# A helical minibinder against an Aureispira DinB family protein

This site posed a problem of mixed chemistry. On the target, a DinB family protein from an unclassified Aureispira, charged helical surfaces flanked a loop offering backbone groups and a few nonpolar side chains. A binder had to cover the nonpolar patches without stranding the polar groups between them.

Target sequence: MNFPKREEYNNFFATYINHLPAANPLELLEKTQEYSLAILQNIPQELWNYRYEEGKWTVKELVMHLIDCEQILAYRALRFARGDFESALSFDEDAYAQATNLEAVSPSYLIKSTELLRQFTLHRFSGFTTAEQLQGGSEAFPTSVRAVAAIIAGHQLHHIYVLQERYLKQTVQKFEL

Starting binder, 64 residues: MKLLELMLQYQSLQQEQNALVNKIKRSGREATPEQLEELERIWREKYKVYQDWLEVKENGDAHR

Here is the predicted structure of the unmutated complex.
Amino acid sequence: MNFPKREEYNNFFATYINHLPAANPLELLEKTQEYSLAILQNIPQELWNYRYEEGKWTVKELVMHLIDCEQILAYRALRFARGDFESALSFDEDAYAQATNLEAVSPSYLIKSTELLRQFTLHRFSGFTTAEQLQGGSEAFPTSVRAVAAIIAGHQLHHIYVLQERYLKQTVQKFEL
Amino acid sequence: MKLLELMLQYQSLQQEQNALVNKIKRSGREATPEQLEELERIWREKYKVYQDWLEVKENGDAHR
């Protein structure tokens, strides 16, 4: 799978894709998972309910946001690959975070969900033909199917960088292939 | 107006793209180099419409 050209994604998604080297998006999905899981698995148990500032997400909410966004983005990619031009409803990420109570949800459930979801994402995206990879819909204007693969990887990096800096109070260990 | 015209242009390009993708799929073969270049041309044109849309929206916001 070739890395998306600049014409295949809008300015908003460019901020996520800019975290990535220009490499095969399938390789990026695999390697950003390995990188992210390593960091998530080492988060102290007591920090999973921590907010670094009032009105900010807990660690649990941030990780669930990544899970929800990957599912929604992968669904958009499927619709695009099928030539579905009708708009889906927009997604309000703050409303999704506020609509759930994660206090009883374990860190191990969130880590497992992250792992299982990316395995399925990788499998689905590896099955798209070159023509399907270059398909795109109107609801995320412009956005190609292969750009969505890059967006999923870059969006995860963005939040894992925030996690390290703001929640763990660490120098960010940048992703590298 | 201008914004509606741009949205209709984008939709027309989306329909052209879908027709080409479906043609490739029905062939049961990978896209030819010519078909790939055509898909890339459609993306460049879609991106141009998006840039024009951003300019019109930005100028409209400046007149509020």

Every structure and every shift in binding described here came from computation, with no measurement to confirm it. Each design was made from the best design so far and compared with it.

## The aromatic face of helix 2 and its surroundings

Q17T/Y47D underperformed the starting binder in silico. In binder helix 1, Q17 had hydrogen-bonded to the backbone of target L134 and G136, whereas the shorter threonine only grazed the target. In helix 2, Y47 had lain against target R6 and E7, hydrogen-bonding to R6. Aspartate kept only the E7 contact, placing acid beside acid.

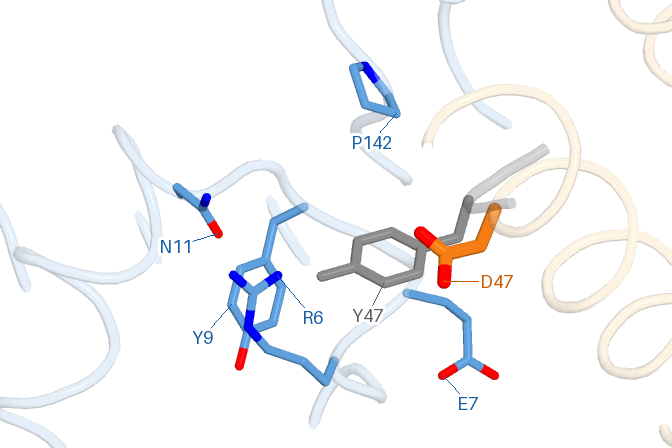
Y47D near target R6, E7 and Y9, with the old side chain gray, the new one orange and target residues blue. Only one of the repeated predictions is pictured each time, with dashes for its possible hydrogen bonds; the text goes by what most predictions agree on, which may be fewer bonds.

W43A/Y47E lowered predicted affinity sharply, and no reliable complex was modelled. W43, in binder helix 2, had spanned target E8, L134, G136 and P142 through S144, and hydrogen-bonded to the L134 backbone. Alanine could offer neither that surface nor that bond, and the Y47 ring was removed at the same time.

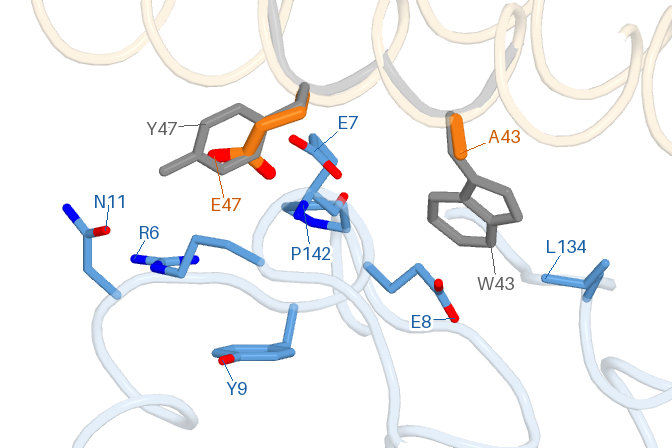
W43A/Y47E laid onto the earlier design's pose, near target R6, E7, E8, L134 and P142.

N18D/Y50I was a far poorer predicted binder, with no dependable placement. Binder N18 had touched target F85 and hydrogen-bonded to Q135. Y50, in helix 2, had rested on target N10, F141 and P142 and bonded to the N11 backbone. Aspartate lacks asparagine's donor group, and isoleucine has neither ring nor hydroxyl, so either could have mattered.

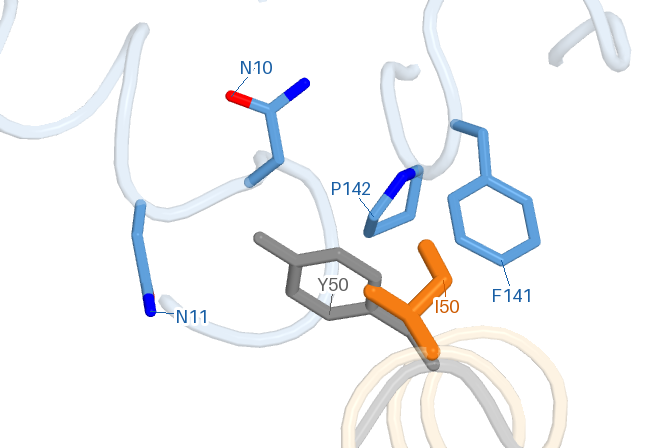
Y50I laid onto the earlier design's pose, near target N10, N11, F141 and P142.

The predicted effect of Y47M/Y50E was strongly negative, leaving the binding mode uncertain. Both helix 2 tyrosines were gone. Methionine was a poor substitute for a hydrogen-bonding ring, and glutamate probably suited the nonpolar target F141 and P142 badly.

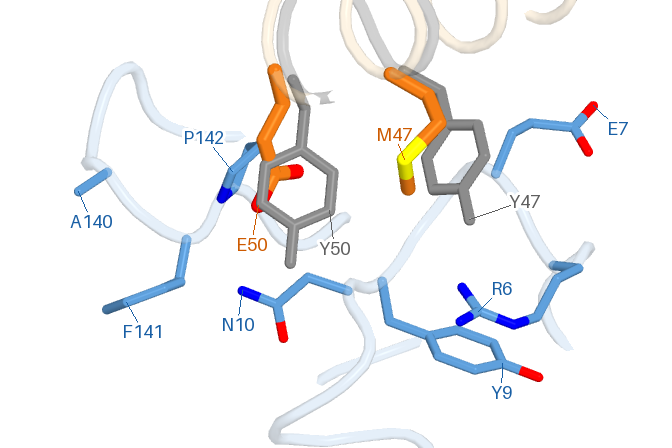
Y47M/Y50E near target R6, E7, N10, F141 and P142.

V21H/W43E underperformed by a wide margin in silico and gave no trustworthy pose. V21, in binder helix 1, had fitted against target A131 and Q135, where histidine may have been too bulky. Glutamate at binder position 43 risked repulsion from target E8.

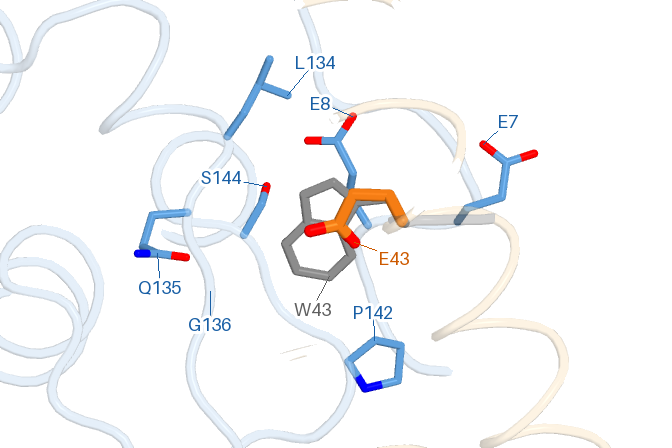
W43E laid onto the earlier design's pose, near target E8, L134, G136 and P142.

E30D/Y50W left predicted affinity about the same. In the binder's connecting loop, E30 had brushed target T130, and D30 made no steady contact. W50 still met target N10 and P142 but left F141, and its backbone hydrogen bond went to E139 instead of N11. A different ring with a donor thus seemed tolerable, although the starting binder remained the best design so far.

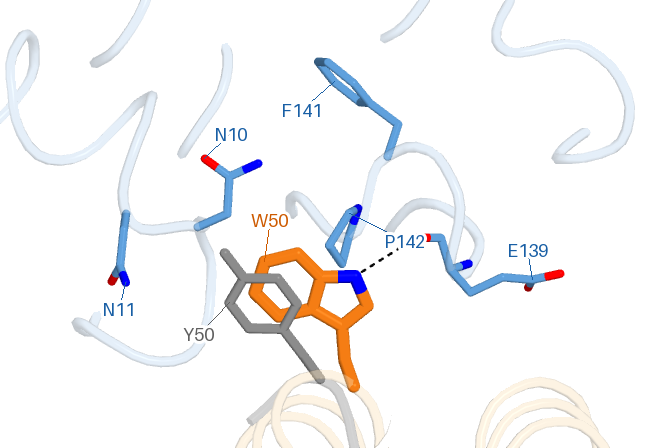
Y50W near target N10, N11, E139, F141 and P142.

With Y10F/Y47E, predicted affinity fell steeply and the complex could not be modelled confidently. Y10, in binder helix 1, had contacted target S138 and F141, and phenylalanine removed only its hydroxyl. Replacing Y47 with an acid beside target E7 was the more drastic chemical change, though its effect was not isolated.

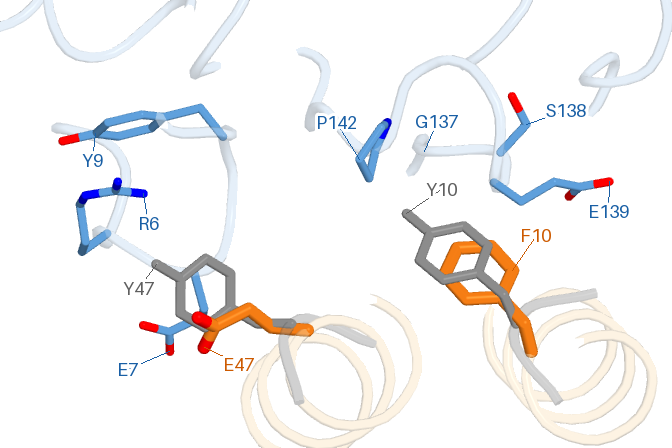
Y10F/Y47E near target R6, E7, S138 and E139.

## The polar rim and the connecting loop

Q17H/E40Q had lower predicted affinity. Binder H17 touched target F85 and Q135 but lost glutamine's backbone hydrogen bonds. In helix 2, Q40 exchanged a salt bridge with target K5 for hydrogen bonds to E7, E8 and R146. The new contacts apparently did not make up for the old.

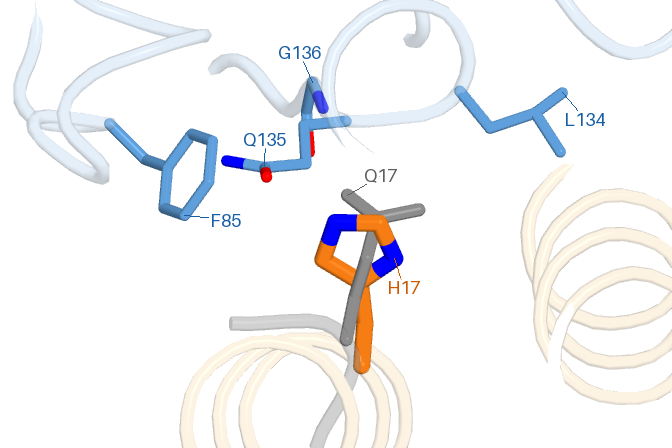
Q17H near target F85, L134, Q135 and G136.

E30D/L36V outperformed the starting binder in silico and became the best design so far. This time binder D30 settled against target T129 and T130, hydrogen-bonding to the T130 side chain and the T130 and A131 backbone. A short carboxylate is well suited to capping the start of a helix in this way. V36, in helix 2, only skimmed target T130 and L134, as leucine had, and binder E40 gained a salt bridge with target R146. Since D30 had not engaged alongside W50, its contribution seemed to depend on context.

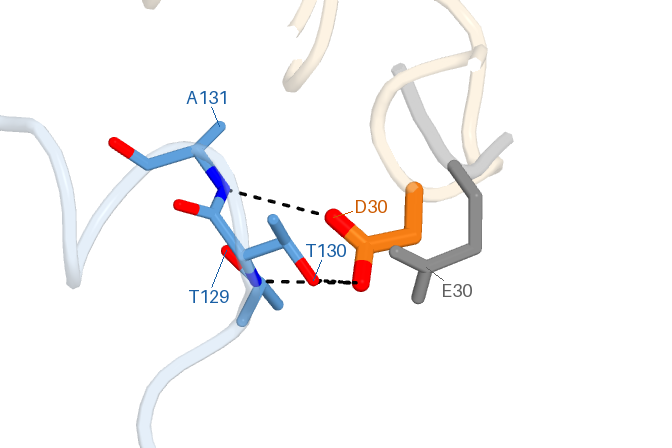
E30D near target T129, T130 and A131.

A31V/E40P caused a large decrease in predicted affinity, with no credible pose. Binder A31, in the loop, had scarcely reached target A131. Proline removed E40's contacts with target K5 and R146 and, lacking a backbone NH, probably disturbed helix 2.

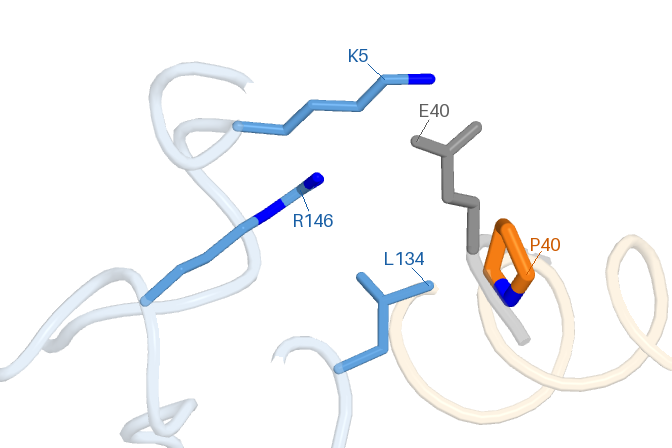
E40P near target K5, L134 and R146.

## The surface around target L134 and its neighbors

V21L/W43F was a much poorer predicted binder. Binder L21 kept valine's contacts and also reached target E132. F43 covered most of tryptophan's footprint but could not hydrogen-bond to the target L134 backbone. Binder Y47 also lost its bond to target R6, and Q14 its bond to G136, suggesting a shift across the interface.

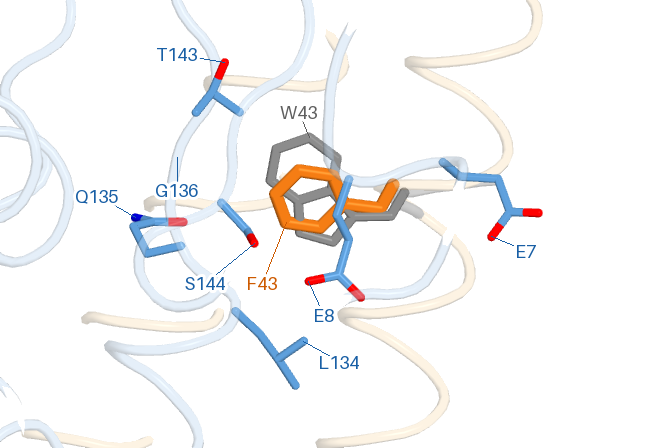
W43F near target E8, L134, Q135, G136 and T143.

For V36Y/Y47R, the predicted effect was heavily negative and the pose unresolved. Tyrosine added bulk at binder position 36, which had been marginal to the interface. Arginine at 47 might have paired with target E7, but it also faced the like charge of R6.

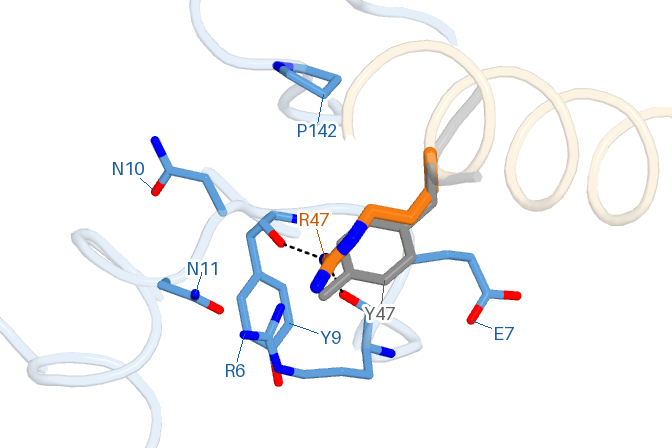
Y47R near target R6, E7 and Y9.

Y10R/D30G decreased predicted affinity. Binder R10 still touched target E139 but lost tyrosine's contact and backbone hydrogen bond with S138. G30 gave up the whole network around target T130. Placing a positive charge near E139 was evidently not enough to compensate.

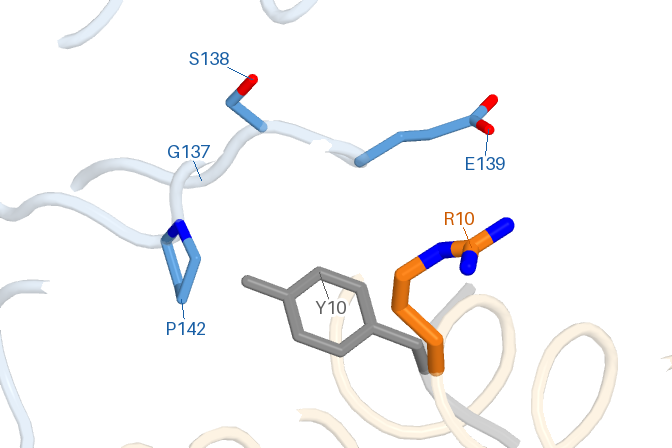
Y10R near target G137, S138, E139 and P142.

L39M/W43L underperformed badly in silico. In binder helix 2, M39 kept the contact with target L134 and added Q135. L43, however, reached only target E8 and L134, losing the backbone hydrogen bond and the contacts along the loop. Leucine may have offered too little surface with no polar group to make up for it.

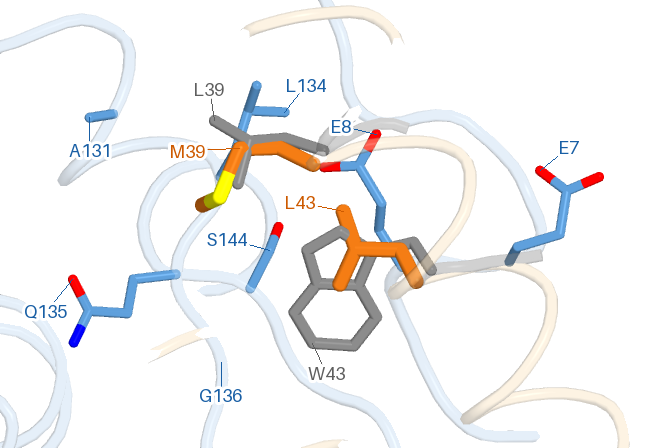
L39M/W43L near target E8, A131, L134 and Q135.

## Helix 1 and the target's glycine-rich loop

Predicted affinity was lower for M7Q/I24M. In binder helix 1, M7 had lightly touched target E139, while Q7 made no lasting contact. M24 met target A131 just as isoleucine had. These small differences did not explain the result.

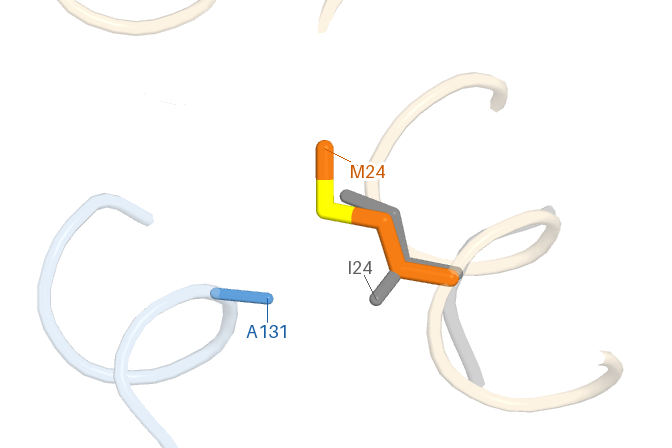
I24M near target A131.

M7T/W43F increased predicted affinity and was carried forward. Binder T7 had no steady contact. F43 again covered much of tryptophan's surface without its hydrogen bond, while binder Y10 regained target F141, L39 reached A131 and E40 reached L134. The contrast with V21L/W43F showed that the partner mutation mattered, but not whether L21 had hurt or T7 had helped.

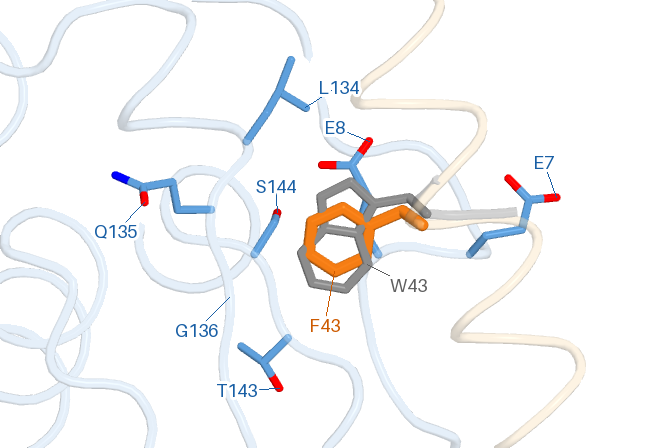
W43F near target E8, L134, Q135, T143 and S144.

Y10F/F43N was a better predicted binder than that design, and both mutations were kept. Binder F10 lost the hydrogen bond to target S138 but lay along E139, A140, F141 and P142, a largely nonpolar stretch suited to a plain ring. N43 gave up phenylalanine's broad contact and restored the hydrogen bond to the target L134 backbone. A small donor apparently could stand in for a large ring here, though neither mutation was tested alone.

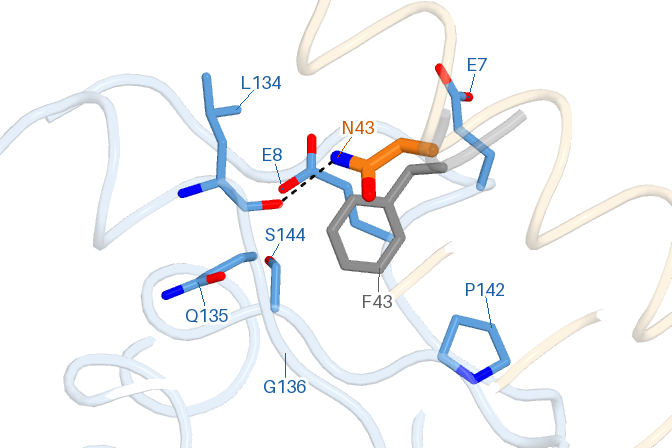
F43N near target E8, L134, Q135, G136 and P142.

## The assembled interface

The best design overall carried M7T/Y10F/E30D/L36V/W43N. Its predicted affinity was far higher than the starting binder's, and its interface was modelled with confidence.

Final binder: MKLLELTLQFQSLQQEQNALVNKIKRSGRDATPEQVEELERINREKYKVYQDWLEVKENGDAHR

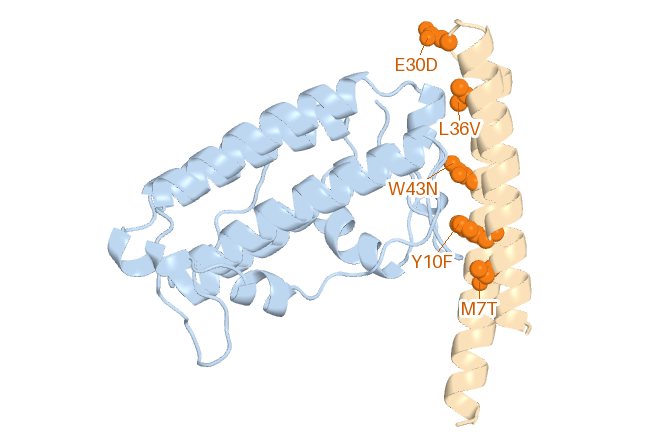
The whole final complex, with the target pale blue, the binder pale orange and side chains that differ from the start as orange spheres.

Because mutations came in pairs, the preferences at single positions remained inferences. The predictions favored aromatic binder residues around target F141 and P142, supplied by F10 and Y50, with W53 also meeting F141. Binder Y47 belonged against target R6 and E7, as every design replacing it fared worse. Position 43 accepted tryptophan, phenylalanine in one context, or asparagine bonding to the target L134 backbone. Designs with alanine, leucine or glutamate there did poorly.

Along helix 1, the predictions favored keeping the binder amides Q14, Q17 and N18 near target F85, Q135 and G137, and the branched V21 and I24 against A131. At the rim, binder E40 paired with target K5 and R146, and K25 with E132. D30 was retained, although it was not among the final model's interface contacts. The changes to avoid, by these predictions, were non-aromatic residues at binder 47 or 50, proline within helix 2 and possibly extra bulk at 21.